Reshaping an antibody interface against a YdhG-like protein

The target is a YdhG-like domain-containing protein from Chloroflexota: MNIDKFLENFSPKIQSLSNEVRRLILTTLPKAVEEIDISSNLIGYGITPGLKGTVFTLMPTKNHVTIGFYKGTELEDPHKLLTGTGKVHRHVKVKNIEQLSSFALINLVEEAVGAIKLRVECSMEK

The starting binder is an antibody Fv: VH: EVQLVESGGGLIQPGGSLRLSCVVSGFSISDYWMSWIRQAPGKGLEWVSVIFLSGLTYYADSVKGRFTISRDSSQNTLYLQMNSLRAEDTAVYYCARGNYEHHAWGQGTLVTVSS VL: DIQMTQSPSPLSASVGDRVTITCQASQDIYNLLNWYQQKPGKAPKLLIHDASKLHAGVPSRFSGSGSGTDFTFTISSLQPEDIATYYCQQTFLVPATFGGGTKVEIK

The predicted pose of the binder on its target:
């Protein structure tokens, strides 16, 4: 299944918003592995296939697109954008395109990319 | 000792092109959001453009499609390529460093667009 | 785009006066607002970020308050060296728009 097929059953608004979120993710993590998880109804973005390599998730819903942050509990979030109660993951609900111009959201996405790069660098030195 | 030094300003005719440079020292340009802000003579500050750590860029509507922000990390230099220049682009152009605040500014370079 | 409206402009005051400048955003920007000082012929300097947090090395006579859409910048006792134009800037959304500025002059 490709991304266009995954998105086709959502409203035009959610398809457009999802593609703008995809653009933000892929611009900041250009070598991302993009994987559809049909059972979870989301797209994973990471440095390797599978959950362990995941940095972001993109989950379209009826009214918004959720950006998931793997190990979001460890990210600097000075403006309190992250929500969620899990031990590792956090997320941000994106309801409109204007939110993708938020300095705080862009910073958070860049923090997540920086964090995975540091983990990879440390592992390669061993 | 953070320093930002703009250059490349001058007198240009409408429709012309100009490239501004901002050479920075005391930090790596790839570690910070970098912005261009301009000020027309006797007027207020106007935000022009930003480049983020990832290379993601944004522009004010007044310059979108005509101006391009870029950087060269090996030369520690920020650029603003200005095409299709108009009289209303006449301003002092500042480069600035900062994530949520512009806590370091250059002294600016004057661009005059006049026939 | 978020529009930022500053008042008054200009402002005349005497040395020792309490000076107050206001800034109004066209929508909620939370506390994501900076204040800058610009003296003639010089680049702006950051005074306050996130509405109320004083930048390092800035004298304590400068302060800021507010959230949402209404923000206030105060000089508790105006000094001769405070003659400048003051700008607010929202940092919530791109483009990070500035207010029109308030020129502070001696009476």
């Amino acid at each position: 299944m490709n991304i266009d097929k995954f998105l086709e059953n959502f409203s035009p608004k959610i398809q457009s918003l999802s593609n703008e979120v995809r653009r933000l993710i892929l611009t900041t993590l250009p070598k991302a592995v993009e994987e559809i998880d049909i059972s979870s109804n989301l797209i994973g973005y990471g440095i390797t296939p599978g959950l362990k390599g995941t940095v972001f998730t993109l989950m379209p819903t009826k009214n918004h697109v959720t950006i998931g942050f793997y190990k979001g509990t460890e990210l600097e979030d000075p403006h309190k954008l992250l929500t969620g109660t899990g031990k590792v993951h956090r997320h941000v609900k994106v309801k409109n395109i204007e939110q993708l111009s938020s300095f705080a959201l862009i910073n958070l996405v860049e923090e997540a990319v920086g964090a995975i790069k540091l983990r990879v660098e440390c592992s390669m030195e061993k | 000792e953070v320093q930002l030094v703009e250059s490349g300003g001058g007198l240009i005719q409408p429709g012309g092109s100009l490239r501004l440079s901002c050479v920075v020292s005391g930090f790596s340009i790839s570690d910070y959001w970098m912005s261009w802000i301009r000020q027309a003579p006797g007027k207020g500050l106007e935000w022009v453009s930003v480049i983020f750590l990832s290379g993601l860029t944004y522009y004010a509507d007044s310059v979108k499609g005509r101006f391009t922000i870029s950087r060269d990390s090996s030369q520690n230099t920020l650029y603003l390529q200005m095409n299709s220049l108009r009289a209303e682009d006449t301003a002092v152009y500042y480069c600035a460093r900062g994530n949520y605040e512009h806590h370091a500014w250059g002294q600016g370079t004057l661009v005059t667009v006049s026939s | 785009d978020i529009q930022m409206t500053q008042s008054p402009s200009p402002l005349s005051a005497s040395v020792g006066d309490r000076v107050t400048i206001t800034c109004q955003a066209s929508q909620d920007i939370y506390n994501l607002l900076n204040w800058y000082q610009q003296k003639p012929g010089k680049a702006p300097k950051l005074l306050i970020h996130d509405a109320s947090k004083l930048h390092a090395g800035v004298p304590s006579r400068f302060s800021g308050s507010g959230s949402g859409t209404d923000f206030t910048f105060t000089i508790s006792s105006l000094q001769p060296e405070d003659i400048a134009t003051y700008y607010c800037q929202q940092t919530f959304l791109v483009p990070a728009t500035f207010g029109g500025g308030t020129k502070v002059e001696i009476k």

The site is largely helical, with hydrophobic target residues Phe103 and Ile106 among polar neighbours such as His79, Asn107 and Glu110. All structures and binding outcomes here come from computer prediction, not from measurement. Numbering runs sequentially along each chain. Each mutant is built on and compared with the running best, initially the starting design, and only improvements carry forward.

1. What do heavy-chain Trp33Glu and Glu101Ala do? Trp33, in CDR-H1, lies against target Phe103 and Asn107 and hydrogen-bonds to Glu110; Glu101 has no steady contact. Prediction: Modelled affinity is about unchanged. Glu33 gives up the packing and sits near the like charge of target Glu110, but a new hydrogen bond to Asn107 may compensate.

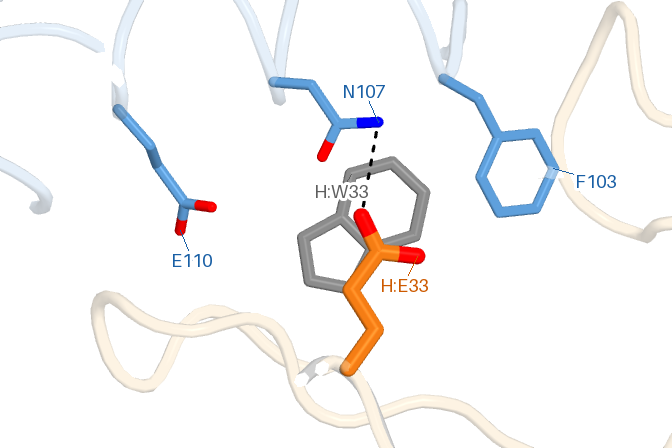
Heavy-chain Trp33Glu, old side chain gray and new orange, with target Phe103, Asn107 and Glu110 in blue. Only one of the repeated predictions is pictured each time, with dashes for its possible hydrogen bonds; the description keeps to bonds found in a majority of the models.

2. What about heavy-chain Leu56Thr with light-chain Val94Met? Leu56, in CDR-H2, contacts target Thr27 and Ile106. Val94, in CDR-L3, touches target Ser101 and Phe103, sharing a backbone hydrogen bond with the serine. Prediction: Computed affinity falls sharply, and no reliable pose emerges. Threonine may offer too little hydrophobic surface, or methionine may be too long.

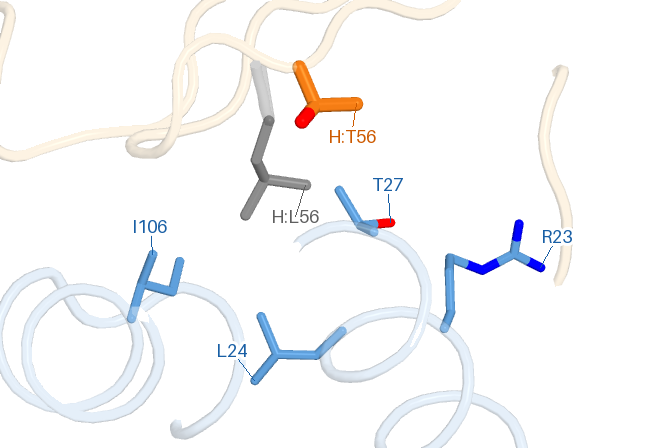
Heavy-chain Leu56Thr with target Arg23, Leu24, Thr27 and Ile106.

3. How do light-chain Asn31Asp and Thr91Val fare? Asn31 has no steady contact, and Thr91 only grazes target Phe103. Prediction: Expected affinity stays about level. The new residues remain equally peripheral, which may explain the tolerance. Elsewhere, heavy-chain Tyr58 gains contact with target Ser101, while heavy-chain Tyr100 loses target His79.

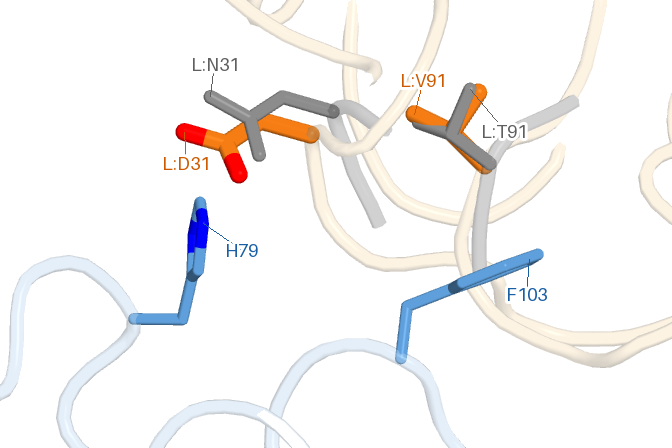
Light-chain Thr91Val and Asn31Asp with target His79 and Phe103.

4. What follows from light-chain Leu32Phe and Leu93Asn? Leu32, in CDR-L1, rests on target His79, and Leu93 on target Glu98 and Ser102. Prediction: The pair is predicted to destabilize the complex severely. No dependable pose shows why, though a bulkier ring or lost leucine packing could be responsible.

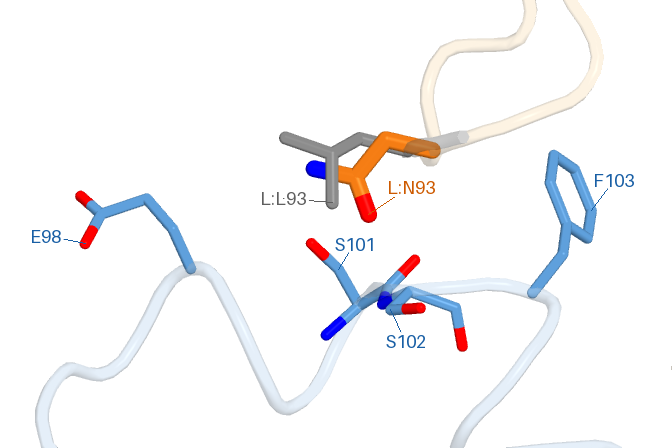
Light-chain Leu93Asn with target Glu98, Ser101, Ser102 and Phe103.

5. What happens with light-chain Asn31Tyr and Val94Arg? Asn31 lacks a steady partner, while Val94 sits against target Ser101 and Phe103. Prediction: This mutant is expected to reduce affinity greatly, and its placement is uncertain. Like methionine, the long, charged arginine may not fit the space valine occupies.

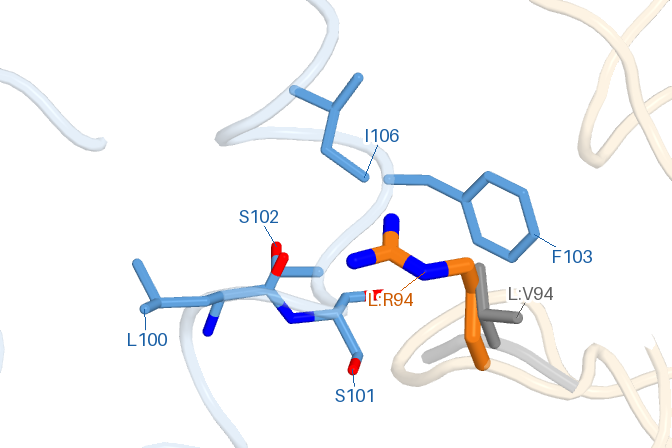
Light-chain Val94Arg, laid onto the earlier pose, with target Leu100, Ser101, Phe103 and Ile106.

6. How does binding respond to heavy-chain Tyr100Phe and light-chain Leu93Ser? Tyr100, in CDR-H3, contacts target His79, Phe103, Ala104 and Asn107, hydrogen-bonding to the last. Leu93 meets target Glu98 and Ser102. Prediction: Modelled affinity falls. Phe100 keeps the packing but lacks the hydroxyl for that bond, Ser93 only brushes the target, and light-chain Gln27 loses its hydrogen bond to target Glu98. Any of these losses could matter.

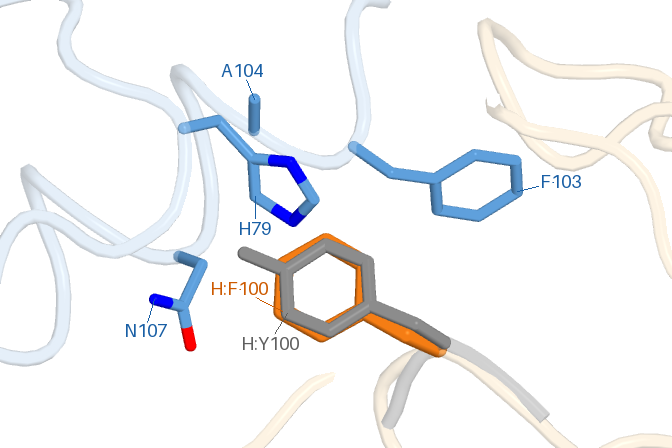
Heavy-chain Tyr100Phe with target His79, Phe103, Ala104 and Asn107.

7. What comes of heavy-chain Phe52Tyr and Tyr100Ile? Phe52, in CDR-H2, lies against target Phe103 and Ile106, and Tyr100 spans target His79, Phe103, Ala104 and Asn107. Prediction: The replacements are predicted to diminish binding drastically, leaving no trustworthy pose. An added hydroxyl may suit the hydrophobic patch poorly, and isoleucine probably cannot cover what a ring does.

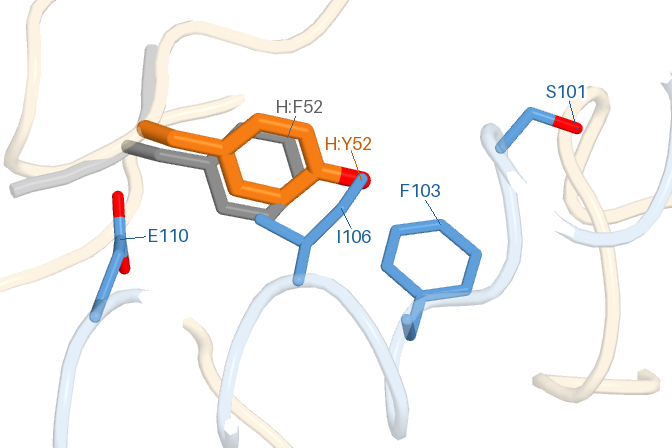
Heavy-chain Phe52Tyr with target Ser101, Phe103, Ile106 and Glu110.

8. And heavy-chain Phe52Leu with Ser54Gly? Phe52 covers target Phe103 and Ile106. Ser54 touches target Thr28 and hydrogen-bonds to Glu110 through both backbone and side chain. Prediction: Expected affinity falls steeply, and the pose is unresolved. Losing the aromatic ring, the serine hydroxyl or both could explain it.

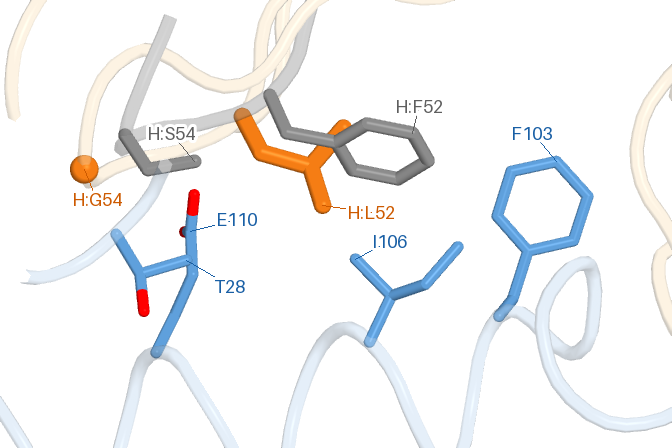
Heavy-chain Ser54Gly and Phe52Leu with target Thr28, Phe103, Ile106 and Glu110.

9. What is the effect of light-chain Leu32Val and Ala96Ile? Leu32 contacts target His79, and Ala96 contacts target Phe103. Prediction: The pair is predicted to destabilize the complex greatly, with no reliable arrangement found. Isoleucine may crowd the target's ring, or valine may fall short of the histidine.

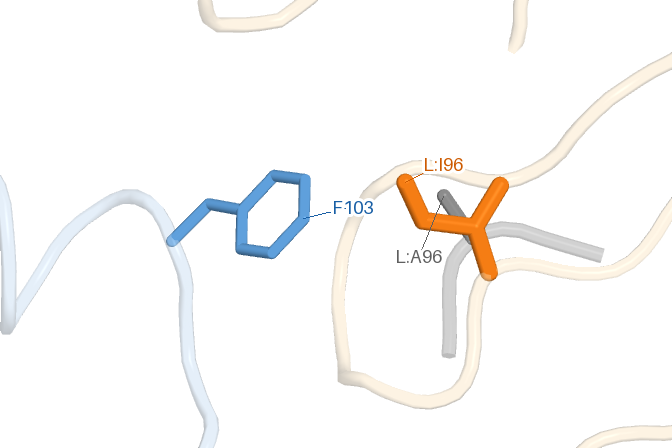
Light-chain Ala96Ile with target Phe103.

10. What about heavy-chain Glu101Ser with light-chain Phe92Asp? Glu101 has no steady contact, while Phe92 forms a backbone-to-backbone hydrogen bond with target Phe103. Prediction: This mutant is predicted to boost binding and becomes the running best. Asp92 keeps the backbone bond and the new serine finds no steady partner, so these contacts do not explain the gain. Both replacements carry forward.

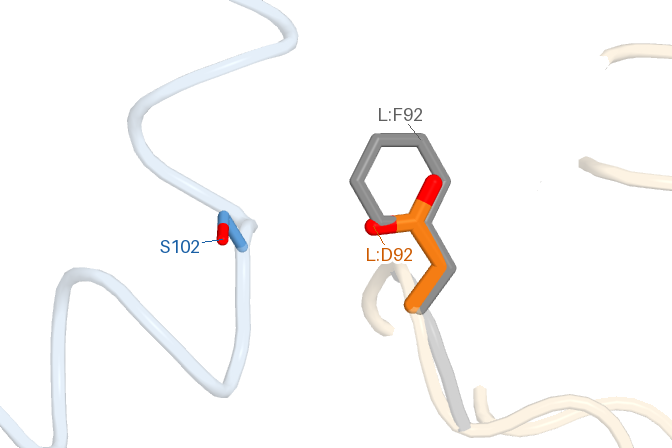
Light-chain Phe92Asp with target Ser102.

11. How do heavy-chain Phe52Asn and Leu53Asp fare? Phe52 meets target Phe103 and Ile106, while Leu53 touches target Glu110 and offers it a backbone hydrogen bond. Prediction: Computed affinity falls sharply, and no pose can be trusted. Asparagine probably forfeits hydrophobic packing, and aspartate may repel the glutamate.

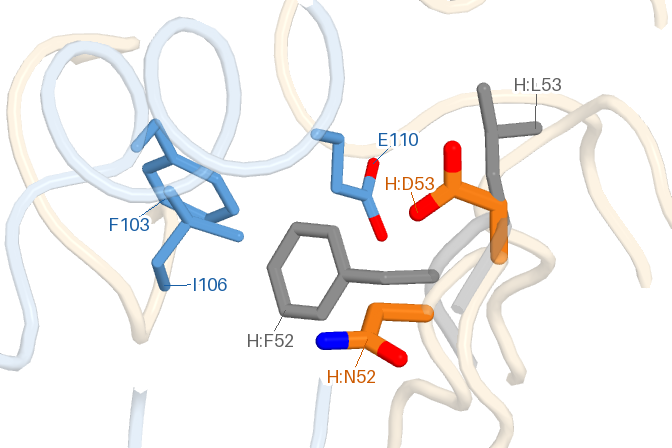
Heavy-chain Leu53Asp and Phe52Asn, laid onto the earlier pose, with target Phe103, Ile106 and Glu110.

12. What do heavy-chain Leu56Val and Tyr100Phe do? Leu56 bridges target Thr27 and Ile106. Tyr100 contacts target His79, Phe103, Ala104 and Asn107, now without a hydrogen bond. Prediction: The pair is expected to reduce affinity. Phe100 keeps those contacts, but the shorter Val56 no longer reaches target Ile106, a plausible cause.

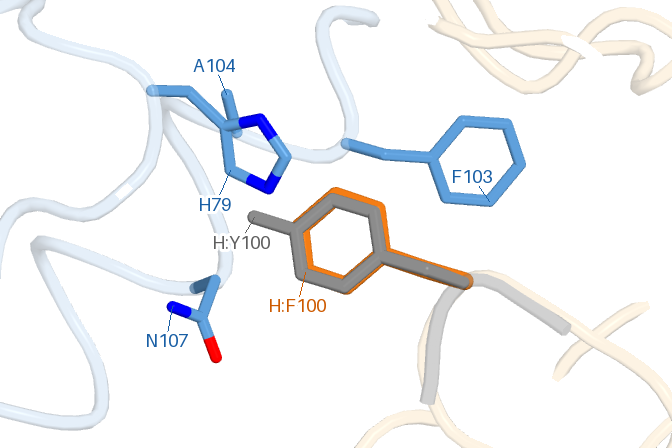
Heavy-chain Tyr100Phe with target His79, Phe103, Ala104 and Asn107.

13. What happens with heavy-chain Phe52Trp and Leu56Tyr? Both original residues contact target Ile106, with Phe52 also on target Phe103 and Leu56 on target Thr27. Prediction: The mutant is predicted to diminish binding severely. Its placement is uncertain; enlarging both side chains may overfill the space around the isoleucine.

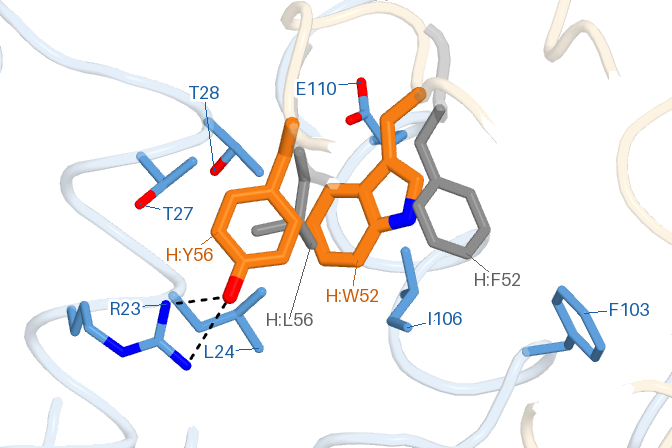
Heavy-chain Phe52Trp and Leu56Tyr with target residues including Thr27, Phe103 and Ile106.

14. What if heavy-chain Phe52Trp comes with light-chain Leu32Gly? Phe52 lies on target Phe103 and Ile106, and Leu32 on target His79. Prediction: Modelled affinity again falls steeply, without a dependable pose. Tryptophan is the shared suspect, although glycine also removes a side chain that meets the histidine.

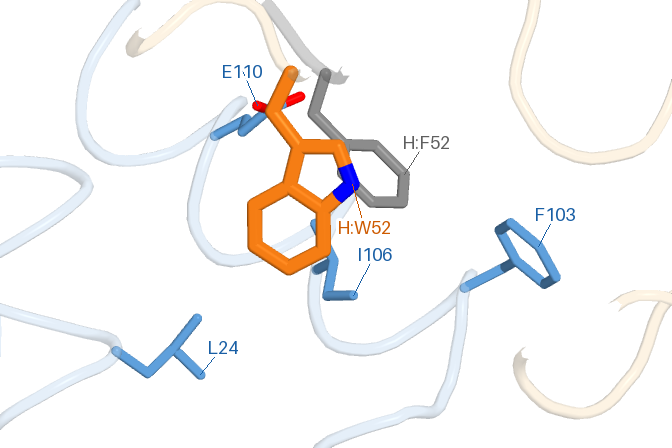
Heavy-chain Phe52Trp, laid onto the earlier pose, with target Leu24, Phe103, Ile106 and Glu110.

15. What follows from heavy-chain Leu56Val and light-chain Thr91Ser? Leu56 contacts target Thr27 and Ile106, while Thr91 skims target Phe103. Prediction: The pair is expected to reduce affinity greatly. Ser91 still skims the ring, Val56 again loses target Ile106, and heavy-chain Tyr100 loses target Asn107. This suggests leucine's reach matters, though the contacts only partly explain so large a drop.

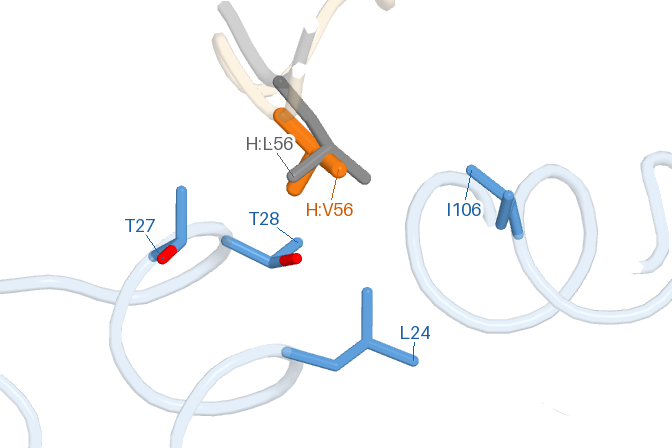
Heavy-chain Leu56Val with target Leu24, Thr27, Thr28 and Ile106.

16. How does binding respond to heavy-chain Tyr58Phe and light-chain Val94Ala? Tyr58, in CDR-H2, now contacts target Ser101 and Ile106 and hydrogen-bonds to the backbone of target Leu100. Val94 touches target Ser101 and Phe103. Prediction: Computed affinity rises, and both replacements enter the running best. Phe58 keeps its packing without the hydrogen bond. Ala94 retains target Phe103 and the backbone bond to Ser101, but no longer presses against that serine. Smaller side chains may ease the fit, though neither replacement can be credited alone.

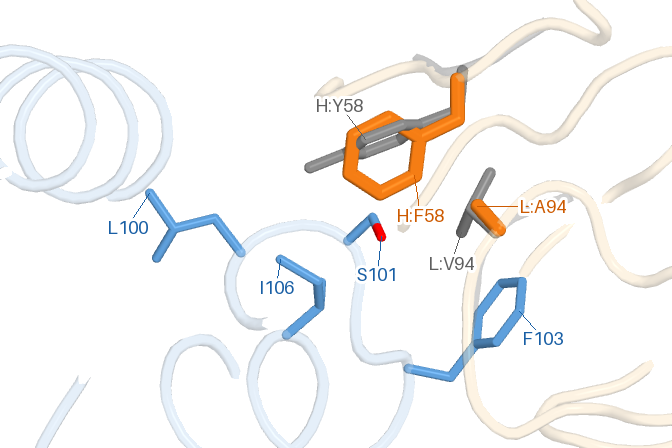
Heavy-chain Tyr58Phe and light-chain Val94Ala with target Leu100, Ser101, Phe103 and Ile106.

17. What comes of heavy-chain Asn99Ser and light-chain Leu32Glu? Asn99 grazes target Asn107, and Leu32 rests on target His79. Prediction: The mutant is predicted to destabilize the complex strongly. Glu32 hydrogen-bonds to the histidine, Ser99 brushes target Phe103, and heavy-chain Tyr100 loses target Asn107. The new polar bond apparently cannot make up for lost packing.

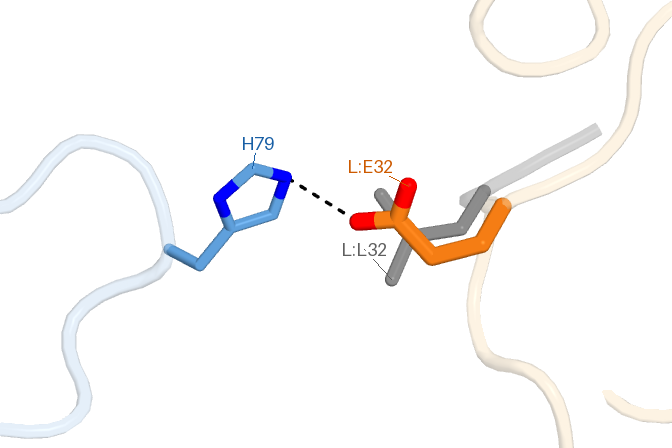
Light-chain Leu32Glu with target His79.

The best design overall is mutant 16, carrying heavy-chain Tyr58Phe and Glu101Ser with light-chain Phe92Asp and Val94Ala. Its interface is modelled with confidence, and its predicted binding is far better than the starting design's.

Its sequence: VH: EVQLVESGGGLIQPGGSLRLSCVVSGFSISDYWMSWIRQAPGKGLEWVSVIFLSGLTFYADSVKGRFTISRDSSQNTLYLQMNSLRAEDTAVYYCARGNYSHHAWGQGTLVTVSS VL: DIQMTQSPSPLSASVGDRVTITCQASQDIYNLLNWYQQKPGKAPKLLIHDASKLHAGVPSRFSGSGSGTDFTFTISSLQPEDIATYYCQQTDLAPATFGGGTKVEIK

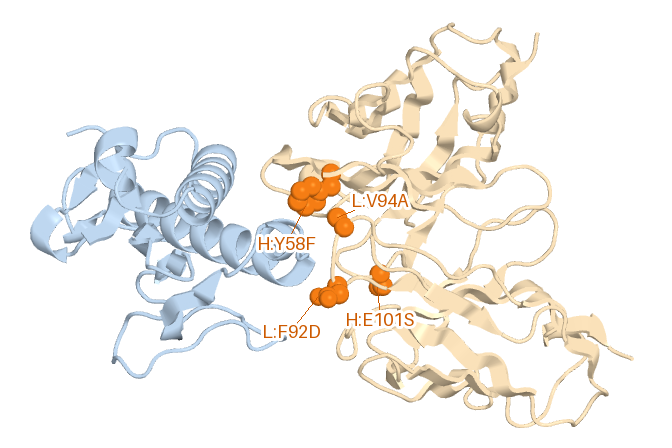
The whole final complex, target pale blue and binder pale orange, with side chains that differ from the start as orange spheres.

The predictions favor a close hydrophobic fit around target Phe103 and Ile106: phenylalanine at heavy-chain 52 and 58, leucine at heavy-chain 56, and alanine at light-chain 94 and 96. Heavy-chain Tyr100 extends the packing to target His79 and Asn107, while light-chain Leu32 and Leu93 cover the polar edges. Hydrogen bonds frame this core, from heavy-chain Trp33, Leu53 and Ser54 to target Glu110, and from the light-chain backbone at 92 and 94 to target Phe103 and Ser101. Light-chain Asp92 with heavy-chain Ser101 is also favored, for unclear reasons.

Because the replacements come in pairs, rules for single positions remain inferences. Still, the predictions argue against replacing heavy-chain Phe52 or Tyr100, shortening heavy-chain Leu56, giving up light-chain Leu32 or Leu93, or adding bulk at light-chain 94 and 96.